A nanobody against a DUF6968 family protein

The surface covered by this nanobody ran along a strand of its target, a DUF6968 family protein from Bradyrhizobium, and spread onto a neighbouring loop and the start of the chain. It mixed charged side chains and exposed backbone with a few nonpolar patches. All structures and binding effects described here were computed, and none was measured.

The target sequence: MEWSEPCLVEYEFQFGSRRRAAVARLGFPRPDEAYPGEWVCSFQIKGMKDDRILETRGDDGLQALTTANTAIRKTLDGLKNVRQNVLPYEIAFPRLVPFCFGREFHWKLCKIIDTEIEKKANQIAKRILARKKLNRRRKKP

The starting nanobody: QVQLQESGGGLVQPGGSLRLSCAASGSDMSIVDFGWYRQPPGKQREWVATITSSGTIRYADSVKGRFAISRDNAKNTVYLQMNDLKPEDTAVYYCNALEDNIYSWGQGTQVTVSS

Residues are numbered sequentially along each chain, without an antibody numbering scheme. In the starting model, the binder's CDR3 loop formed backbone hydrogen bonds with target Glu55 and Arg57, while CDR1, CDR2 and part of the framework met the target loop around Tyr35. Each step mutated the parent, meaning the best design so far, and was judged against it. Mutations always refer to the binder.

The first step was Tyr103→Asp, in CDR3. The tyrosine hydrogen-bonded to target Asp32, rested against Asp32, Val40 and Glu55, and paired its backbone with that of Glu55. The variant was expected to be a weaker binder, and its position on the target was uncertain. Aspartate probably could not fill the space left by the ring, and it would bring a negative charge near two acidic target residues.

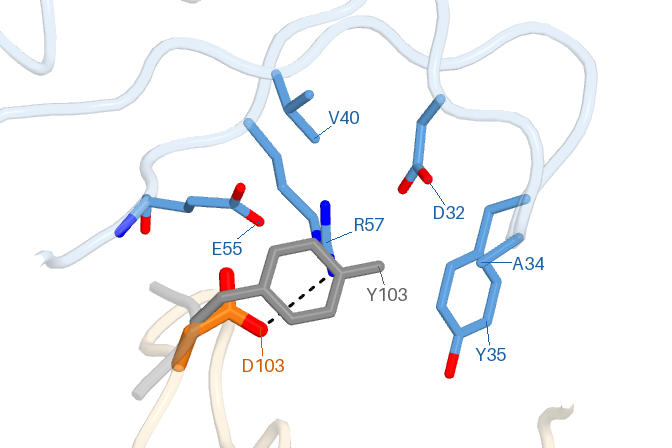
Tyr103→Asp near target Asp32, Val40 and Glu55, with the old side chain in gray, the new one in orange and target residues in blue. The close-ups each come from a single predicted structure, whose polar contacts are dashed; the text follows the consensus of the predictions, so the two can differ.

Next came Asp33→Leu in CDR1, where the aspartate made a hydrogen bond to target Tyr35. A much weaker binder was expected, with no reliable placement. Leucine is similar in shape to aspartate but its side chain cannot hydrogen-bond, so the loss of that polar link was a likely cause.

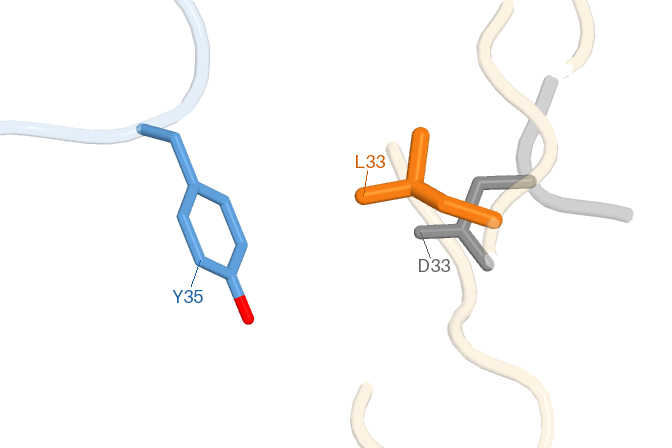
Asp33→Leu beside target Tyr35.

Tyr103→Trp put a larger aromatic in place of the ring that touched target Asp32, Val40 and Glu55. This design was expected to be a far weaker binder, and the model could not dock it convincingly. Tryptophan is wider and carries its hydrogen-bond donor in a different place, so it may have been unable to fit the site and reach Asp32 together.

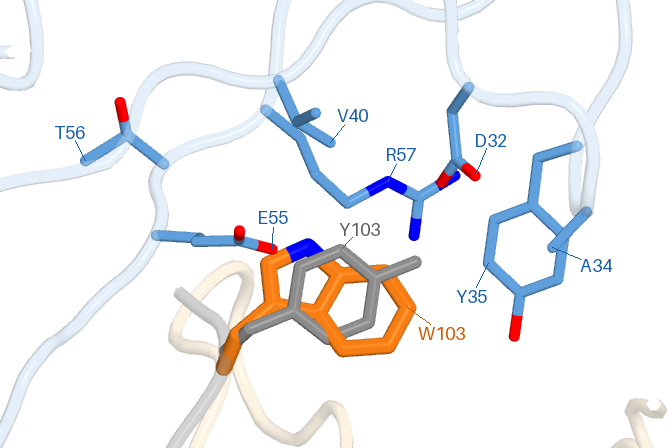
Tyr103→Trp with target Asp32, Tyr35, Val40, Glu55 and Arg57.

Leu98→Val shortened a CDR3 side chain that leaned on target Tyr35 and Arg57. The result was expected to be a weaker binder, without a dependable binding geometry. Valine branches closer to the backbone and has less reach, which may have kept it from bridging the two target side chains.

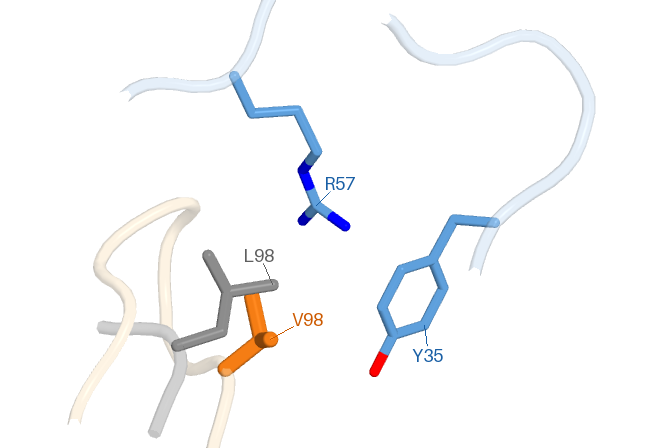
Leu98→Val near target Tyr35 and Arg57.

Ile102→Leu + Ser104→Gly changed the residues on either side of binder Tyr103. The isoleucine grazed target Leu54, Glu55 and Thr56, and the serine grazed Arg52 and Leu54. Together the mutations gave what was expected to be a much weaker binder, with no settled position. Such faint contacts explained little. Glycine might have loosened this stretch of backbone, but the step could not separate the two changes.

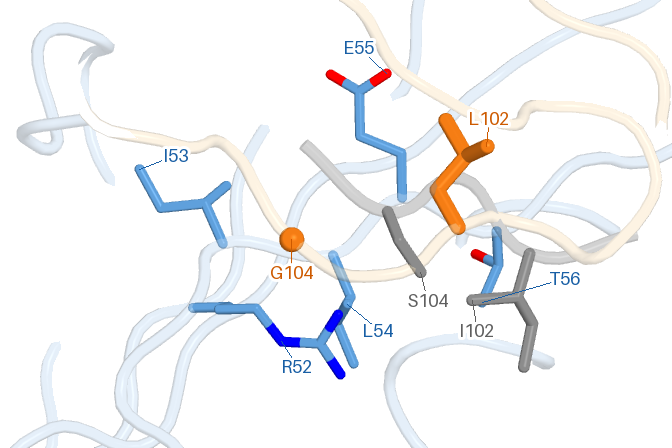
Ile102→Leu + Ser104→Gly laid onto the parent's pose, along target Arg52 to Thr56.

Leu98→Ile + Ser104→Asp replaced the leucine lying against target Tyr35 and Arg57, along with the serine near Arg52 and Leu54. The pair was expected to make a weaker binder, and no trustworthy complex emerged. Isoleucine shares valine's early branch and may have fitted poorly for a similar reason, though the new charge at position 104 could also have mattered.

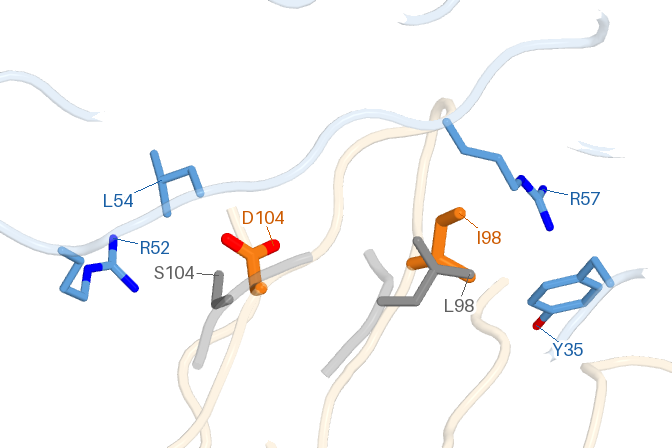
Leu98→Ile + Ser104→Asp with target Tyr35, Arg52, Leu54 and Arg57.

Ser104→Thr added a methyl group to the serine that brushed target Arg52 and Leu54. This variant was expected to be a stronger binder and became the parent. Threonine touched the same two residues just as lightly, and a backbone hydrogen bond between binder Val2 and target Arg52 disappeared, so the contacts did not explain the gain. One possibility is that threonine, which favors extended backbone, steadied the segment paired with the target strand.

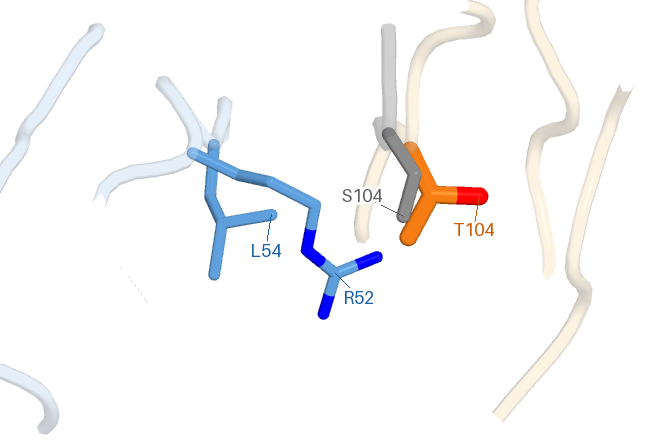
Ser104→Thr beside target Arg52 and Leu54.

Tyr103→Val + Thr104→Pro removed both the ring at target Asp32, Val40 and Glu55 and the new threonine near Arg52 and Leu54. The expectation was a far weaker binder, whose placement remained unresolved. Valine lacks the ring and hydroxyl, while proline could distort the backbone next to the pairing with Glu55. Either might have been enough.

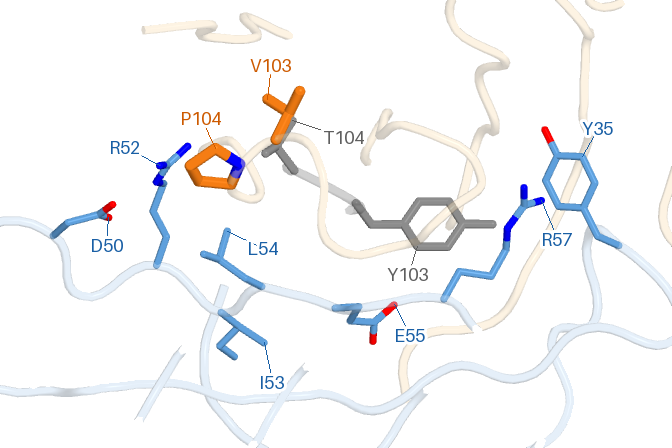
Tyr103→Val + Thr104→Pro laid onto the parent's pose, with target Arg52, Leu54, Glu55 and Arg57.

Asp33→Asn + Tyr103→Phe combined two conservative substitutions. In this parent, the aspartate both hydrogen-bonded to target Tyr35 and lay against it, while the tyrosine kept its hold on Asp32, Val40 and Glu55. The design was expected to be a much weaker binder and could not be positioned with confidence. Phenylalanine lacks the hydroxyl that presumably bonded to Asp32, and neutral asparagine is a poorer hydrogen-bond acceptor than aspartate. How the loss divided between them was unknown.

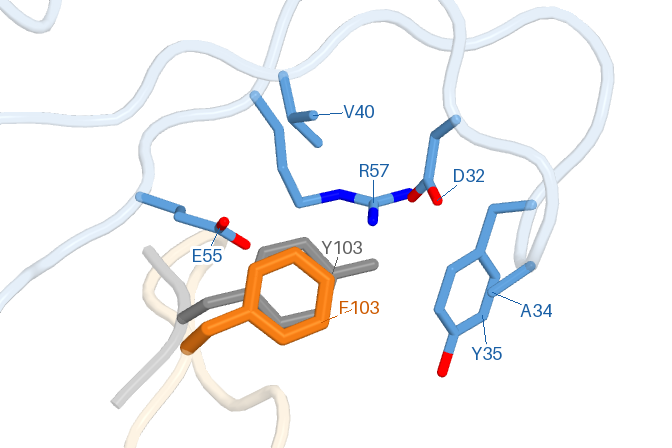
The Tyr103→Phe mutation with target Asp32, Val40 and Glu55.

Thr50→Ile + Leu98→Ala altered two residues touching target Tyr35, one from CDR2 and one from CDR3, the leucine also reaching Arg57. A far weaker binder was expected, with no clear docking arrangement. Alanine would give up most of leucine's contact surface, and isoleucine might crowd Tyr35, but neither effect was isolated.

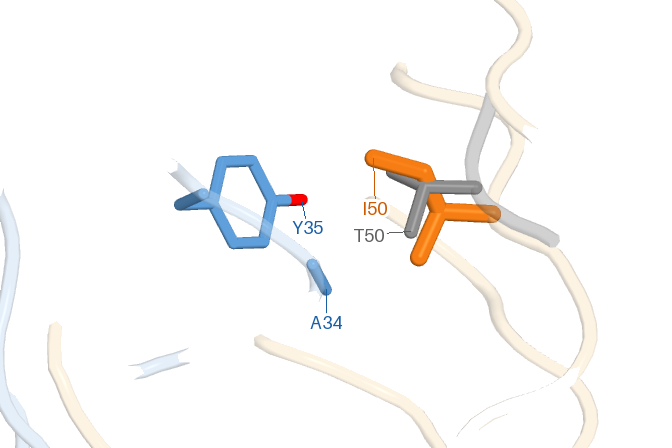
The Thr50→Ile mutation near target Ala34 and Tyr35.

Ile57→Glu + Arg58→Lys changed adjacent CDR2 residues. The isoleucine had no consistent target contact, whereas the arginine hydrogen-bonded to the backbone of target Glu33 and Ala34 and rested on Pro36. The combination was expected to be a stronger binder, and both mutations were carried forward. Binder Glu57 also stayed clear of the target, and Lys58 retained only the bond to Ala34. Fewer contacts offered no explanation for the improvement, and neither mutation could be credited alone.

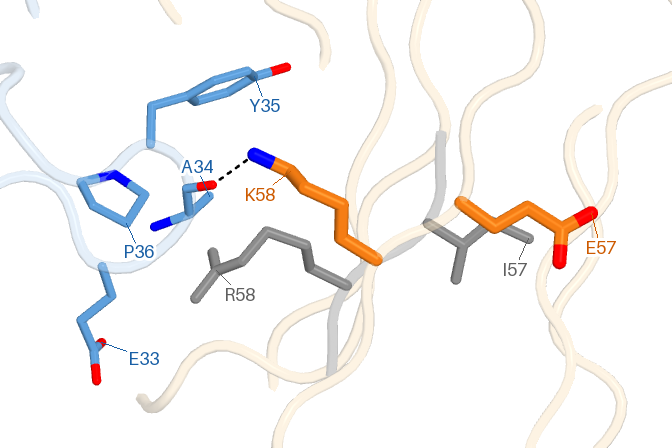
Ile57→Glu + Arg58→Lys beside the target loop from Glu33 to Pro36.

Tyr103→Arg placed a positive charge where the ring had met target Asp32, Val40 and Glu55. It was expected to yield a much weaker binder, and the model found no convincing fit. Although arginine complements acidic residues, it probably could not reproduce the rigid ring's packing, and target Arg57 was also nearby.

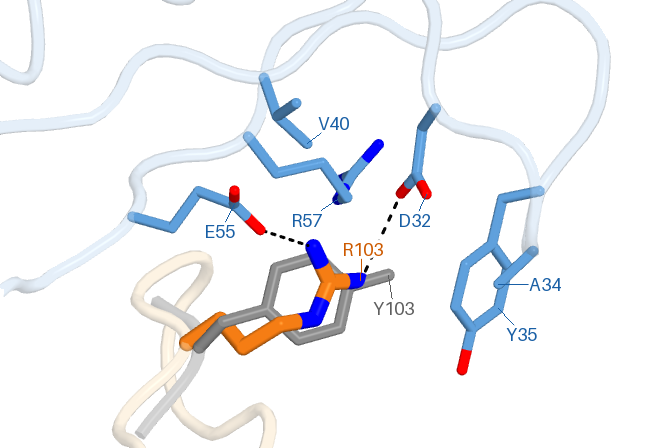
Tyr103→Arg with target Asp32, Val40, Glu55 and Arg57.

Ile102→Leu was then made alone, on an isoleucine that in this parent just brushed target Glu55 and Thr56. The variant was expected to be a stronger binder and took over as parent. Leucine added faint contacts with target Phe43 and Leu54, and binder Tyr103 now also lay against target Arg57. Moving the branch outward may have let the side chain approach that nonpolar patch and the loop settle. This pointed to Ser104→Gly as the trouble in the earlier pair, although the parents differed.

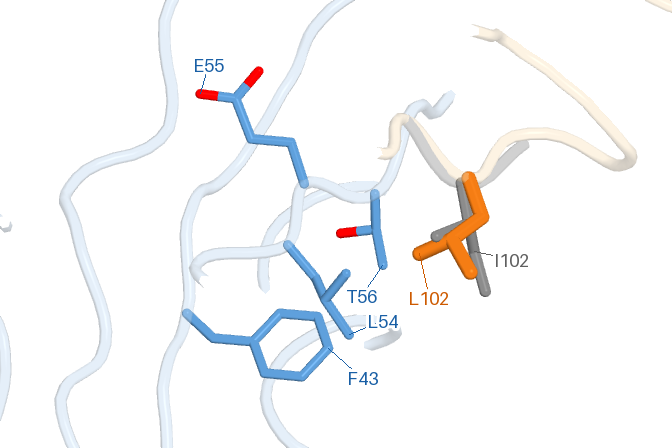
Ile102→Leu with target Phe43, Leu54, Glu55 and Thr56.

Lys58→Ala trimmed the CDR2 side chain that hydrogen-bonded to the backbone of target Ala34. This was expected to be a far weaker binder, with its location left in doubt. Arginine and lysine had both reached that backbone, suggesting that the position needed a long hydrogen-bond donor, perhaps helped by a positive charge near the acidic loop.

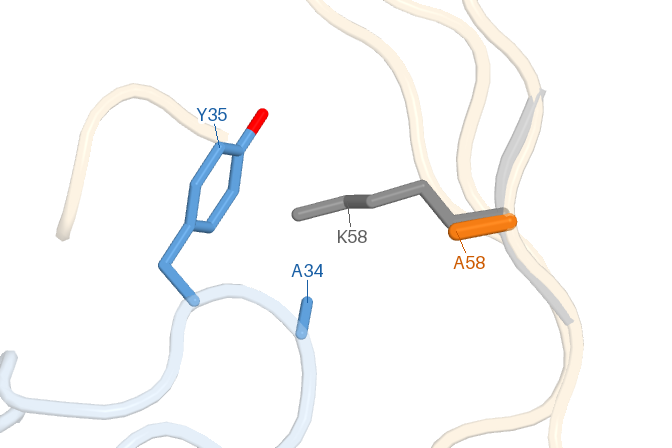
Lys58→Ala laid onto the parent's pose, near target Ala34 and Tyr35.

Tyr103→Gly deleted the side chain that now touched target Asp32, Val40, Glu55 and Arg57. A much weaker binder was expected, and no credible complex was obtained. Glycine could in principle keep the backbone bond to Glu55, but it probably left a gap and a more flexible loop.

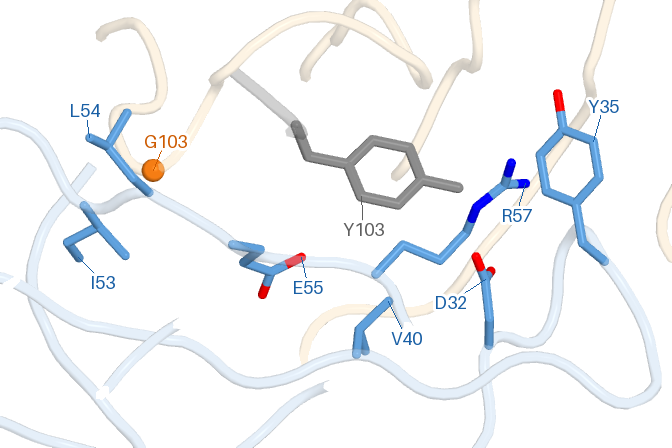
Tyr103→Gly laid onto the parent's pose, with target Asp32, Val40, Glu55 and Arg57.

The best design overall carried Ile57→Glu + Arg58→Lys + Ile102→Leu + Ser104→Thr. It was expected to be a much stronger binder than the starting nanobody, though its modelled interface was only moderately certain.

The final sequence: QVQLQESGGGLVQPGGSLRLSCAASGSDMSIVDFGWYRQPPGKQREWVATITSSGTEKYADSVKGRFAISRDNAKNTVYLQMNDLKPEDTAVYYCNALEDNLYTWGQGTQVTVSS

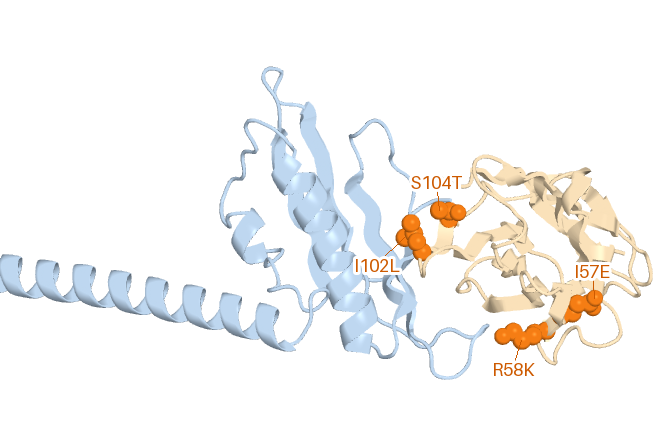
The final complex, with the target in pale blue, the binder in pale orange and side chains that differ from the start as orange spheres.

The predictions favored a binder that paired its CDR3 backbone with target Glu55 and Arg57, through Tyr103 and Asn101. Position 103 called for tyrosine, with a ring for packing and a hydroxyl for target Asp32, and every design that replaced it fared worse. Around target Tyr35, the preferred binder residues were a hydrogen-bonding aspartate at 33 and a full-length leucine at 98, while position 58 needed a long, basic donor for the backbone of target Ala34. Asn101 was never varied, nor were binder Arg45, Trp47, Tyr94 and Trp105, which covered target Met1, Glu33, Ala34 and Glu55, so their importance was inferred from contacts alone.

The predicted gains came from modest changes around that core, including leucine at binder position 102 and threonine at 104. The predictions argued against replacing Tyr103, putting a hydrophobic residue at 33, shortening 58 or 98 and, less certainly because they were only tried in pairs, placing glycine, proline or aspartate at 104.